Engineer: A glutamate on a helix of our target, the DUF6894 domain-containing protein from Microvirga, hydrogen-bonds to both backbone and side chains of a 69-residue minibinder.

The target sequence is: MPLFYFDVIEDEKVIRDDHGVEYPDLEAAESEAARSAAEIGHDRFTKGNAREITVQVKDENRYLLLTVSVVMTVRKTVRALA

The starting binder is: MIVPPEVRSNGRTMFIDFDLSLSPEERERQARETVRRLREEMGPSKVRILYRRNDAGDVVALYVLRLSQ

Structure prediction before any mutation:
């Protein structure tokens, strides 16, 4: 099975995947990247430590194949006082 | 004094925070041992483990991502 690397970017900070994981194809790797991004985002967003998690899926030669991003946006509705 | 790492979970992801009062070398040693044990217990093909490091490059946490089957 092909080897994929899953680097994680928290806002601008890169967390490199030094090990890699084998998946049958890119579709399986994408699904794992999406799950990872959502689960890491939940932990980091609720702690206020990040607003965007990106997972970069790379092949065995570290060429970028796709990215998955999860973004929390806070839109504050400020009521004007009379 | 030796304090166990703090562990949190969300779905298939486990978050292990190391005690920041330990030296960077001791945290690195604990992280490497934790990774070795998790891979032995879960199977090396069943887990993806990422090192979260501070700006100086010192390990502060692990992300342990269990692979779905």
């Amino acid at each position: 099975m092909p080897l994929f690397y899953f680097d994680v970017i928290e806002d601008e900070k890169v967390i490199r995947d030094d090990h890699g994981v084998e998946y049958p194809d890119l579709e399986a790797a994408e699904s794992e990247a999406a799950r990872s991004a959502a689960e890491i985002g939940h932990d980091r967003f609720t702690k206020g430590n990040a607003r965007e998690i990106t997972v970069q899926v790379k092949d065995e030669n570290r060429y970028l194949l796709l990215t998955v991003s999860v973004v929390m946006t806070v839109r504050k509705t400020v009521r004007a006082l009379a | 004094m030796i304090v166990p790492p703090e562990v949190r979970s969300n779905g298939r992801t486990m978050f292990i925070d190391f005690d920041l009062s330990l030296s960077p070398e001791e945290r690195e040693r604990q992280a490497r041992e934790t990774v070795r044990r998790l891979r032995e217990e879960m199977g090396p093909s069943k887990v993806r483990i990422l090192y979260r490091r501070n700006d100086a490059g010192d390990v502060v946490a692990l992300y342990v991502l269990r692979l779905s089957q």

What surrounds that glutamate?

Analyst: It is Glu39, whose helix also carries Ile40, Asp43 and Arg44. Alongside lie target strands bearing Phe6, Val8 and Ile15, and the binder's sheet covers both regions. Every structure and binding effect we discuss is predicted, not measured. Each step is compared with the reference, the best design so far.

Engineer: Binder Asn10, in the first strand, touches target Glu39 and His42 and hydrogen-bonds to the Glu39 backbone. What does Asn10→Gly do?

Analyst: Predicted binding is reduced, so Asn stays. The binder cannot be placed reliably. Glycine probably gives up packing and loosens the strand.

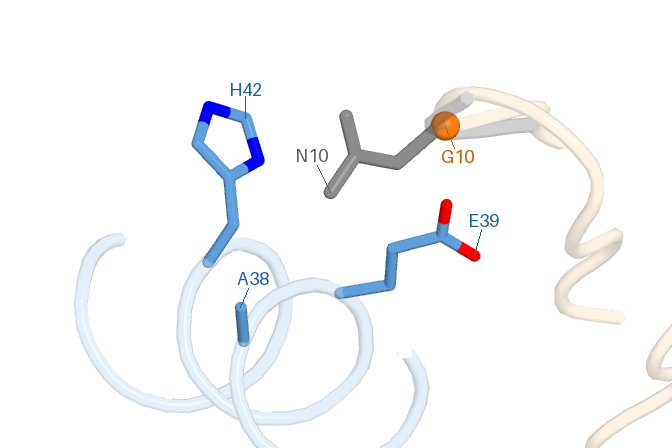
Asn10→Gly near target Glu39 and His42, with the old side chain gray, the new residue orange and target residues blue. Dashes in these pictures mark polar contacts in a single prediction; a bond that most other predictions lack is treated as absent in the text.

Engineer: And Asn10→Val, against those same target residues?

Analyst: Predicted binding is improved, making this the reference. Val10 rests on Glu39 and His42 without the hydrogen bond, while binder Leu50 gains contact with target Ile15. A branched, nonpolar side chain likely suits both the strand and this surface.

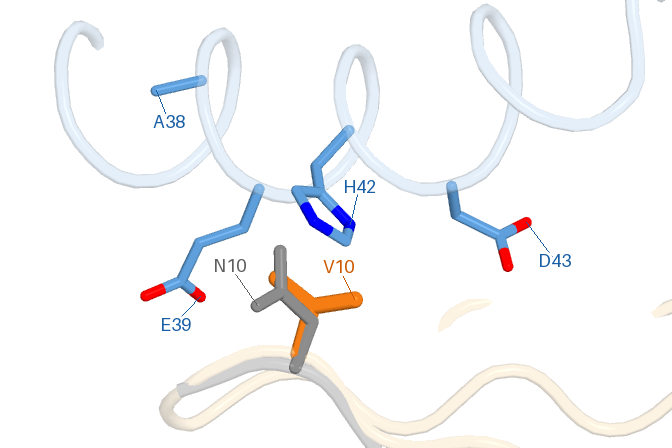
Asn10→Val beside target Glu39, His42 and Asp43.

Engineer: With valine against target Glu39 and His42, what about Val10→Ser?

Analyst: Predicted affinity decreases, and Val is kept. Serine reaches the same partners but, being smaller and polar, presumably buries less nonpolar surface.

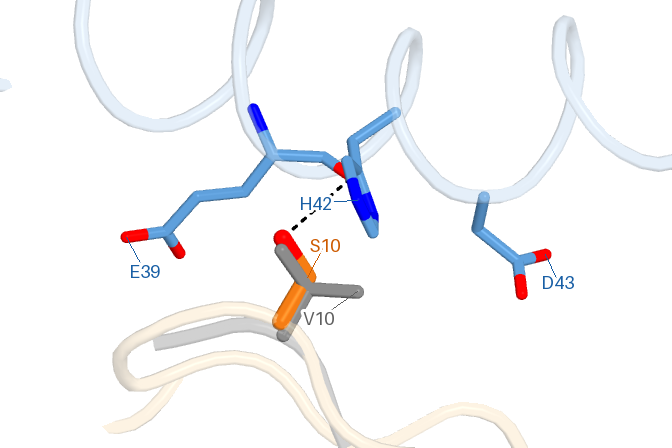
Val10→Ser beside target Glu39, His42 and Asp43.

Engineer: Binder Leu65, in the fourth strand, lies against target Ser36. How does Leu65→Phe fare?

Analyst: It is predicted to boost binding and joins the reference. Phe65 keeps Ser36 and also reaches target Ile40, suggesting that the larger ring covers more of the helix's hydrophobic face.

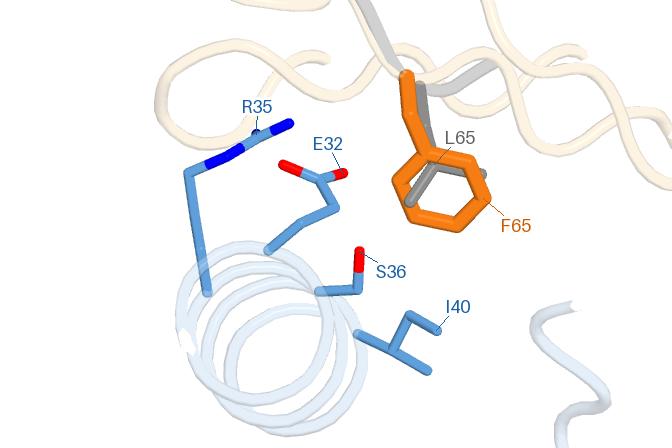
Leu65→Phe near target Ser36 and Ile40.

Engineer: Next is Arg39→Tyr/Arg52→Glu/Asn54→Asp. Arg39, in the binder's helix, touches target His19. Third-strand Arg52 pairs with target Glu10, touches Lys13 and Ile15, and sits near the like-charged Arg44. Loop residue Asn54 grazes Lys13.

Analyst: Predicted binding is weaker, so the reference stands. Glu52 forms salt bridges with target Lys13 and Arg44, but Tyr39 and Asp54 make no lasting contact, and binder Arg53 loses its backbone hydrogen bond to Lys13. The losses may outweigh the bridges, though no single change can be blamed.

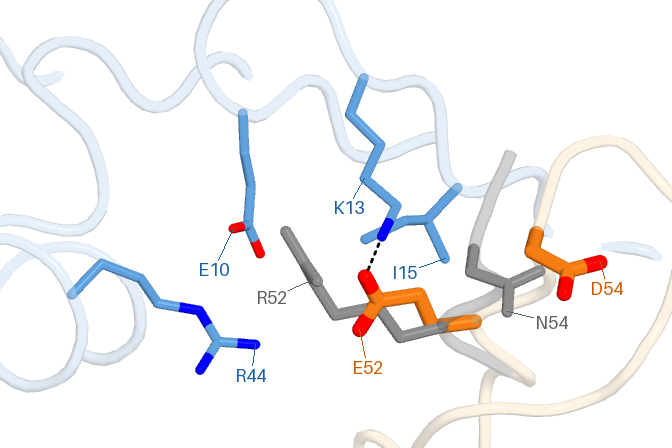
Arg52→Glu/Asn54→Asp near target Glu10, Lys13, Ile15 and Arg44.

Engineer: What about Asn54→Asp alone, where the binder brushes target Lys13?

Analyst: Predicted binding is essentially unchanged, and Asn stays. Aspartate also only skims Lys13, probably too loosely for its charge to matter.

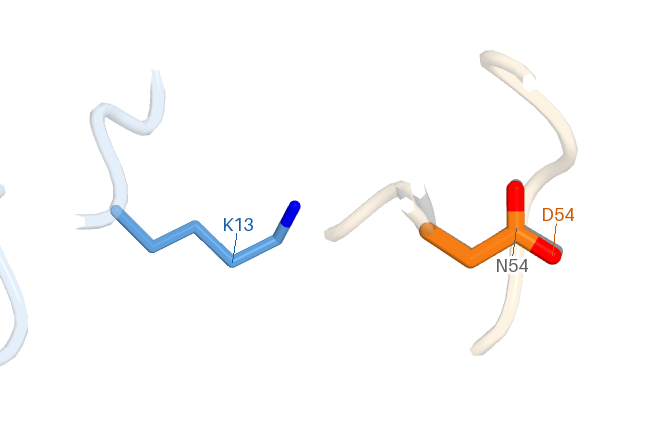
Asn54→Asp near target Lys13.

Engineer: Binder Tyr51, in the third strand, has marginal contact with target Ile15. What follows from Tyr51→His?

Analyst: Predicted affinity is about the same, so the reference holds. Histidine is just as peripheral, suggesting that neither ring contributes much.

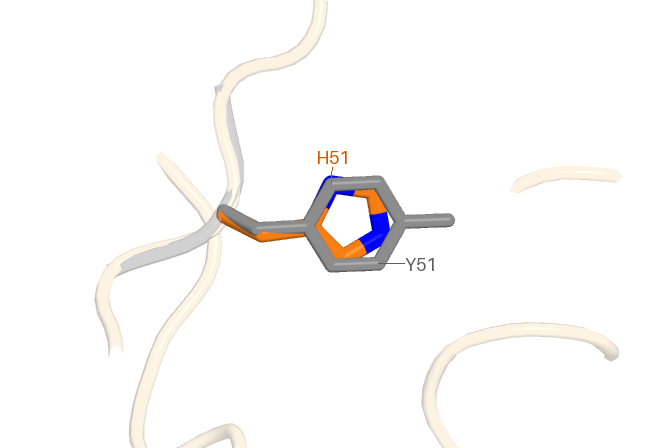
Tyr51→His, with no target residue close enough to show.

Engineer: Now take Ile16→Val/Tyr51→His/Arg52→Glu. Second-strand Ile16 has no regular target partner, Tyr51 grazes target Ile15, and Arg52 still pairs with target Glu10 near Lys13 and Arg44.

Analyst: Predicted affinity increases, and all three changes enter the reference. Glu52 bridges to target Lys13 and Arg44 despite the nearby Glu10. Binder Asp17 also pairs with Arg44, and binder Arg48 with the target's own Asp17. Val16 and His51 gain no contacts. Better charge matching is a plausible reason, but the step does not isolate it.

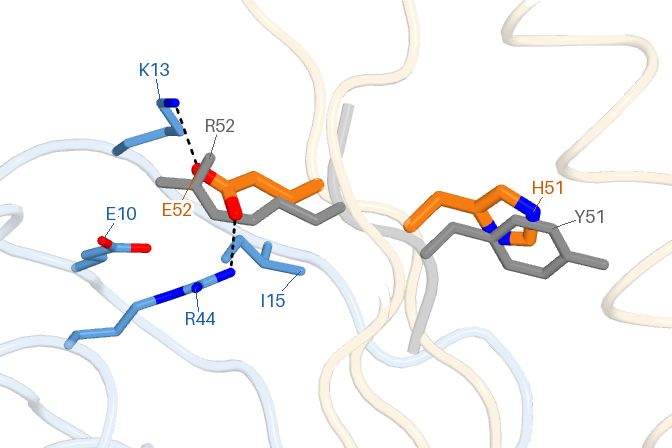
Arg52→Glu/Tyr51→His near target Glu10, Lys13, Ile15 and Arg44.

Engineer: How about Val10→Tyr/Pro44→Tyr/Leu50→Glu? Val10 touches target Glu39 and His42, loop residue Pro44 has no steady partner, and third-strand Leu50 lies on target Ile15, Arg16 and Asp17.

Analyst: Predicted binding is greatly reduced, and the set is dropped. Tyr10 keeps the same partners and Tyr44 finds none. Glu50 loses Ile15 and Arg16 and sits against target Asp17. Trading hydrophobic packing for charge repulsion is a likely cause, although the tyrosines may contribute.

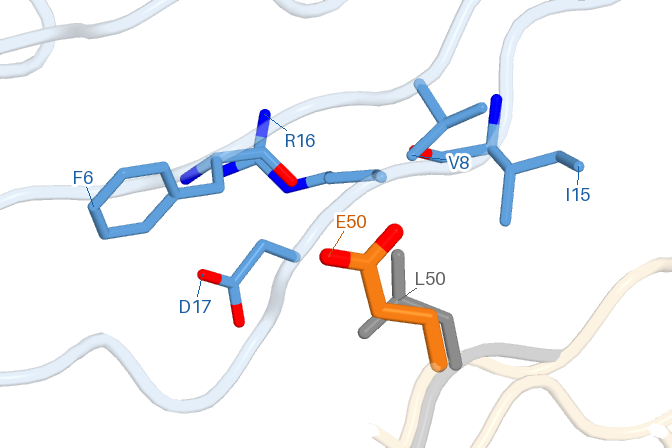
Leu50→Glu near target Val8, Ile15, Arg16 and Asp17.

Engineer: Consider Val10→Ile/Tyr63→Gln/Leu67→Ile. Val10 sits as before. Fourth-strand Tyr63 hydrogen-bonds to target Glu10 and Arg44 and covers Ile15 and Ile40, while loop residue Leu67 touches target Val21.

Analyst: Predicted binding is roughly unchanged, so the reference remains. Gln63 keeps only the Glu10 bond, Ile10 adds target Asp43, and Ile67 holds Val21. Binder Asp17 loses its bridge to Arg44, while binder Phe15 and Leu50 gain packing. Gains and losses may cancel.

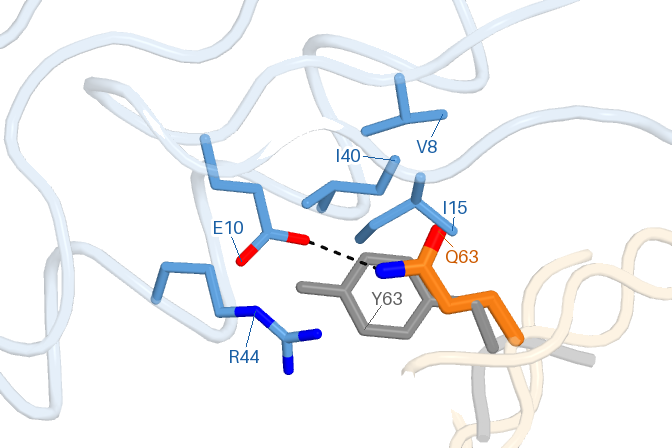
Tyr63→Gln near target Glu10, Ile15, Ile40 and Arg44.

Engineer: What does Leu67→Gly do, at that contact with target Val21?

Analyst: It is predicted to diminish binding, so Leu stays. Gly67 has no lasting hold on the target, and binder Arg48 slips off target His19. A nonpolar side chain here probably secures the edge of the interface.

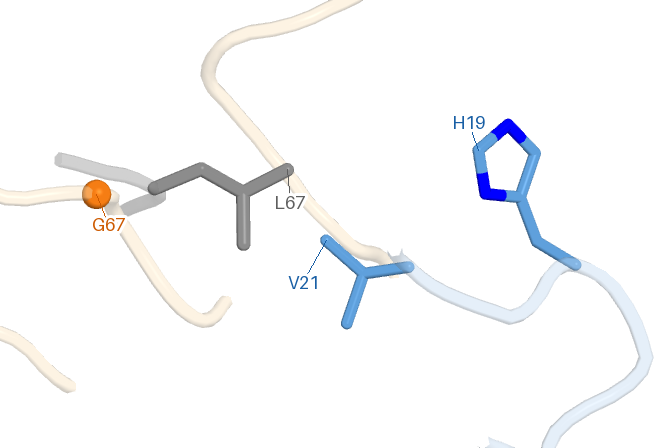
Leu67→Gly near target His19 and Val21.

Engineer: Arg48→Tyr/Leu50→Ile/Arg53→Glu alters the third strand. Arg48 bridges to target Asp17 and Glu32 and lies on Phe6, His19 and Val21. Leu50 covers target Ile15 through Asp17, and Arg53 grazes target Lys13. What happens?

Analyst: Predicted affinity decreases sharply, and nothing is kept. No dependable bound arrangement emerges. Losing Arg48's salt bridges could explain it, but the other changes cannot be excluded.

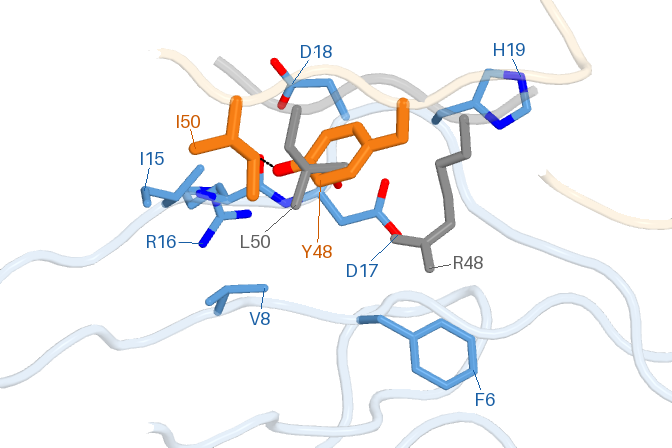
Arg48→Tyr/Leu50→Ile near target Phe6, Ile15, Asp17 and His19.

Engineer: And Val10→Ile/Asp17→Lys/Leu67→Val? Binder Asp17, in the second strand, pairs with target Arg44 and Lys47, close to Asp43. Val10 still touches target Glu39 and His42, and Leu67 target Val21.

Analyst: Predicted binding is much weaker, leaving the reference in place. Ile10 adds target Asp43 and Val67 adds target Tyr23, but Lys17 finds no partner, and binder Arg48 loses its bridge to target Asp17. Arg44 and Lys47 may repel the lysine, though that change is not tested alone.

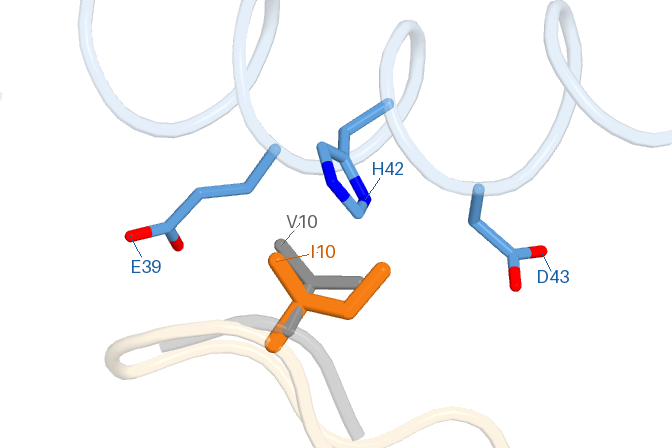
Val10→Ile beside target Glu39, His42 and Asp43.

Engineer: In this reference, binder Asn54 has no persistent target contact. What does Asn54→Asp do here?

Analyst: It leaves predicted binding about the same and is not adopted. Asp54 also stays clear of the target, which probably explains the indifference.

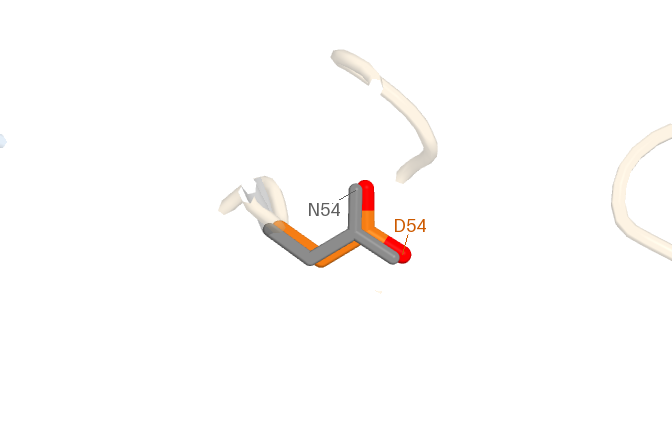
Asn54→Asp, with no target residue near enough to draw.

Engineer: Then there is Asp17→Asn/Val47→Leu/His51→Asn. Binder Asp17 bridges to target Arg44 and Lys47, while third-strand Val47 and His51 brush target His19 and Ile15, respectively.

Analyst: The combination is predicted to destabilize the complex and is set aside. Asn17 and Leu47 make no regular contact, Asn51 still skims Ile15, and binder Arg48 again loses target Asp17 and His19. Asparagine resembles aspartate without the charge, which hints that charge matters at binder position 17, though the accompanying changes leave doubt.

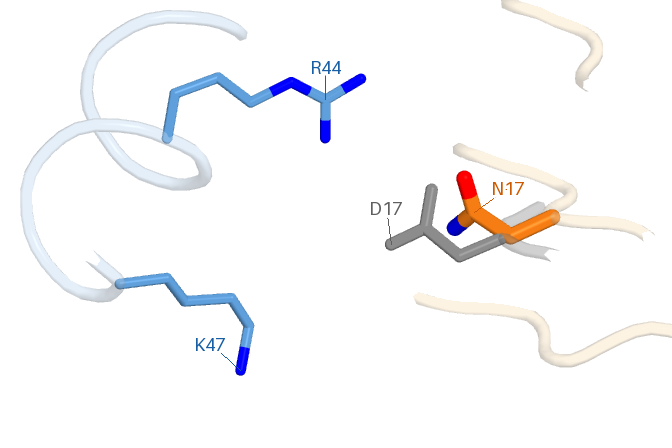
Asp17→Asn near target Arg44 and Lys47.

Engineer: What of Arg8→Gly/Arg12→Gln/Phe15→Leu? First-strand Arg8 pairs with target Asp43 and touches Lys47. Loop residue Arg12 lies against target Arg35, its backbone bonding to Glu39. Second-strand Phe15 covers target Ile40 and Asp43.

Analyst: Predicted binding is severely reduced, so the reference is retained. The binder's placement is too uncertain to assign contacts. Removing a salt bridge and an aromatic ring together plausibly loosens its hold on the helix.

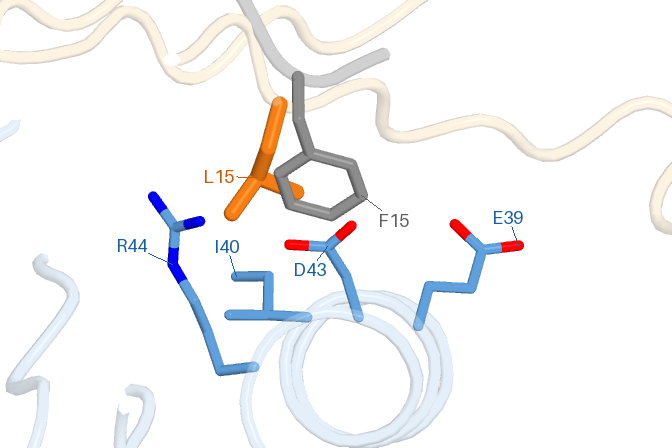
Phe15→Leu near target Glu39, Ile40, Asp43 and Arg44.

Engineer: And Gly11→Ser/Arg12→Lys/Leu50→Pro? In the binder loop, Gly11 grazes target Glu39, and Arg12 contacts target Arg35 and Glu39. Leu50 rests on target Ile15 through Asp17.

Analyst: Predicted affinity decreases steeply, and these changes are discarded. There is no trustworthy model of the complex. Proline lacks the backbone NH used in sheet pairing and may distort the third strand, though the loop changes could also matter.

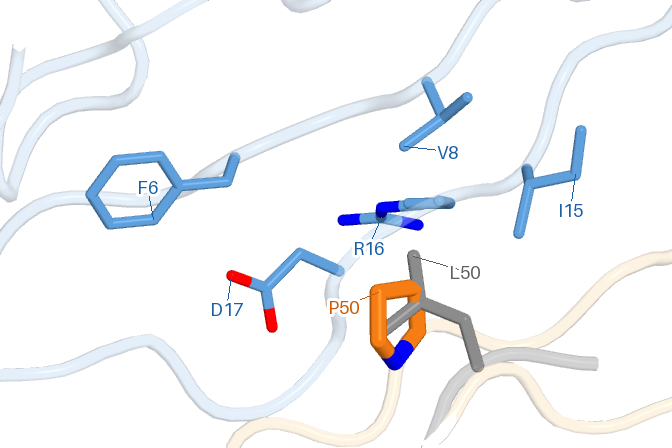
Leu50→Pro near target Val8, Ile15, Arg16 and Asp17.

Engineer: Which design is best overall?

Analyst: The one carrying Asn10→Val/Ile16→Val/Tyr51→His/Arg52→Glu/Leu65→Phe. Its predicted binding is far stronger than the starting design's, and its interface is modelled with confidence.

Its sequence is: MIVPPEVRSVGRTMFVDFDLSLSPEERERQARETVRRLREEMGPSKVRILHERNDAGDVVALYVFRLSQ

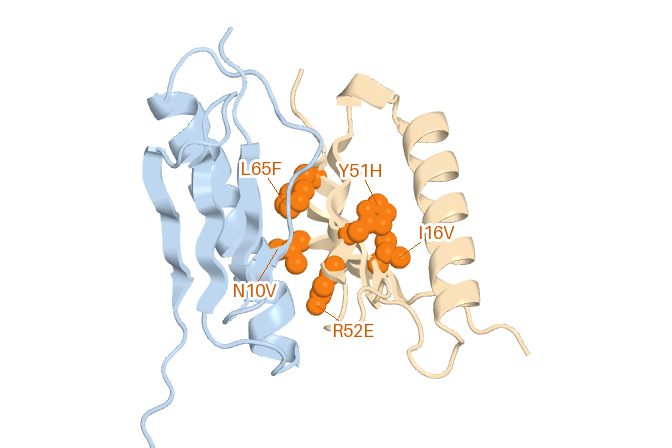
The final complex, with the target pale blue, the binder pale orange and side chains that differ from the start as orange spheres.

Engineer: So what does this target want from a binder?

Analyst: The predictions favor a sheet that combines nonpolar packing with matched charges. Single changes give the clearest support: valine at binder position 10 against target Glu39 and His42, phenylalanine at 65 against target Ser36 and Ile40, and an aliphatic side chain at 67 on target Val21.

Combined changes suggest, less firmly, acidic residues at binder positions 17 and 52 for target Lys13, Arg44 and Lys47, and arginines at 8 and 48 for target Asp43, Asp17 and Glu32. They also favor keeping binder Phe15 on target Ile40 and binder Leu50 on target Ile15. Binder positions 51 and 54 appear tolerant, and Tyr63 is replaceable in one combination.

The predictions disfavor glycine or serine at binder position 10 and glycine at 67. More tentatively, they argue against glutamate or proline at 50, and against removing the charges at 8, 17 and 48.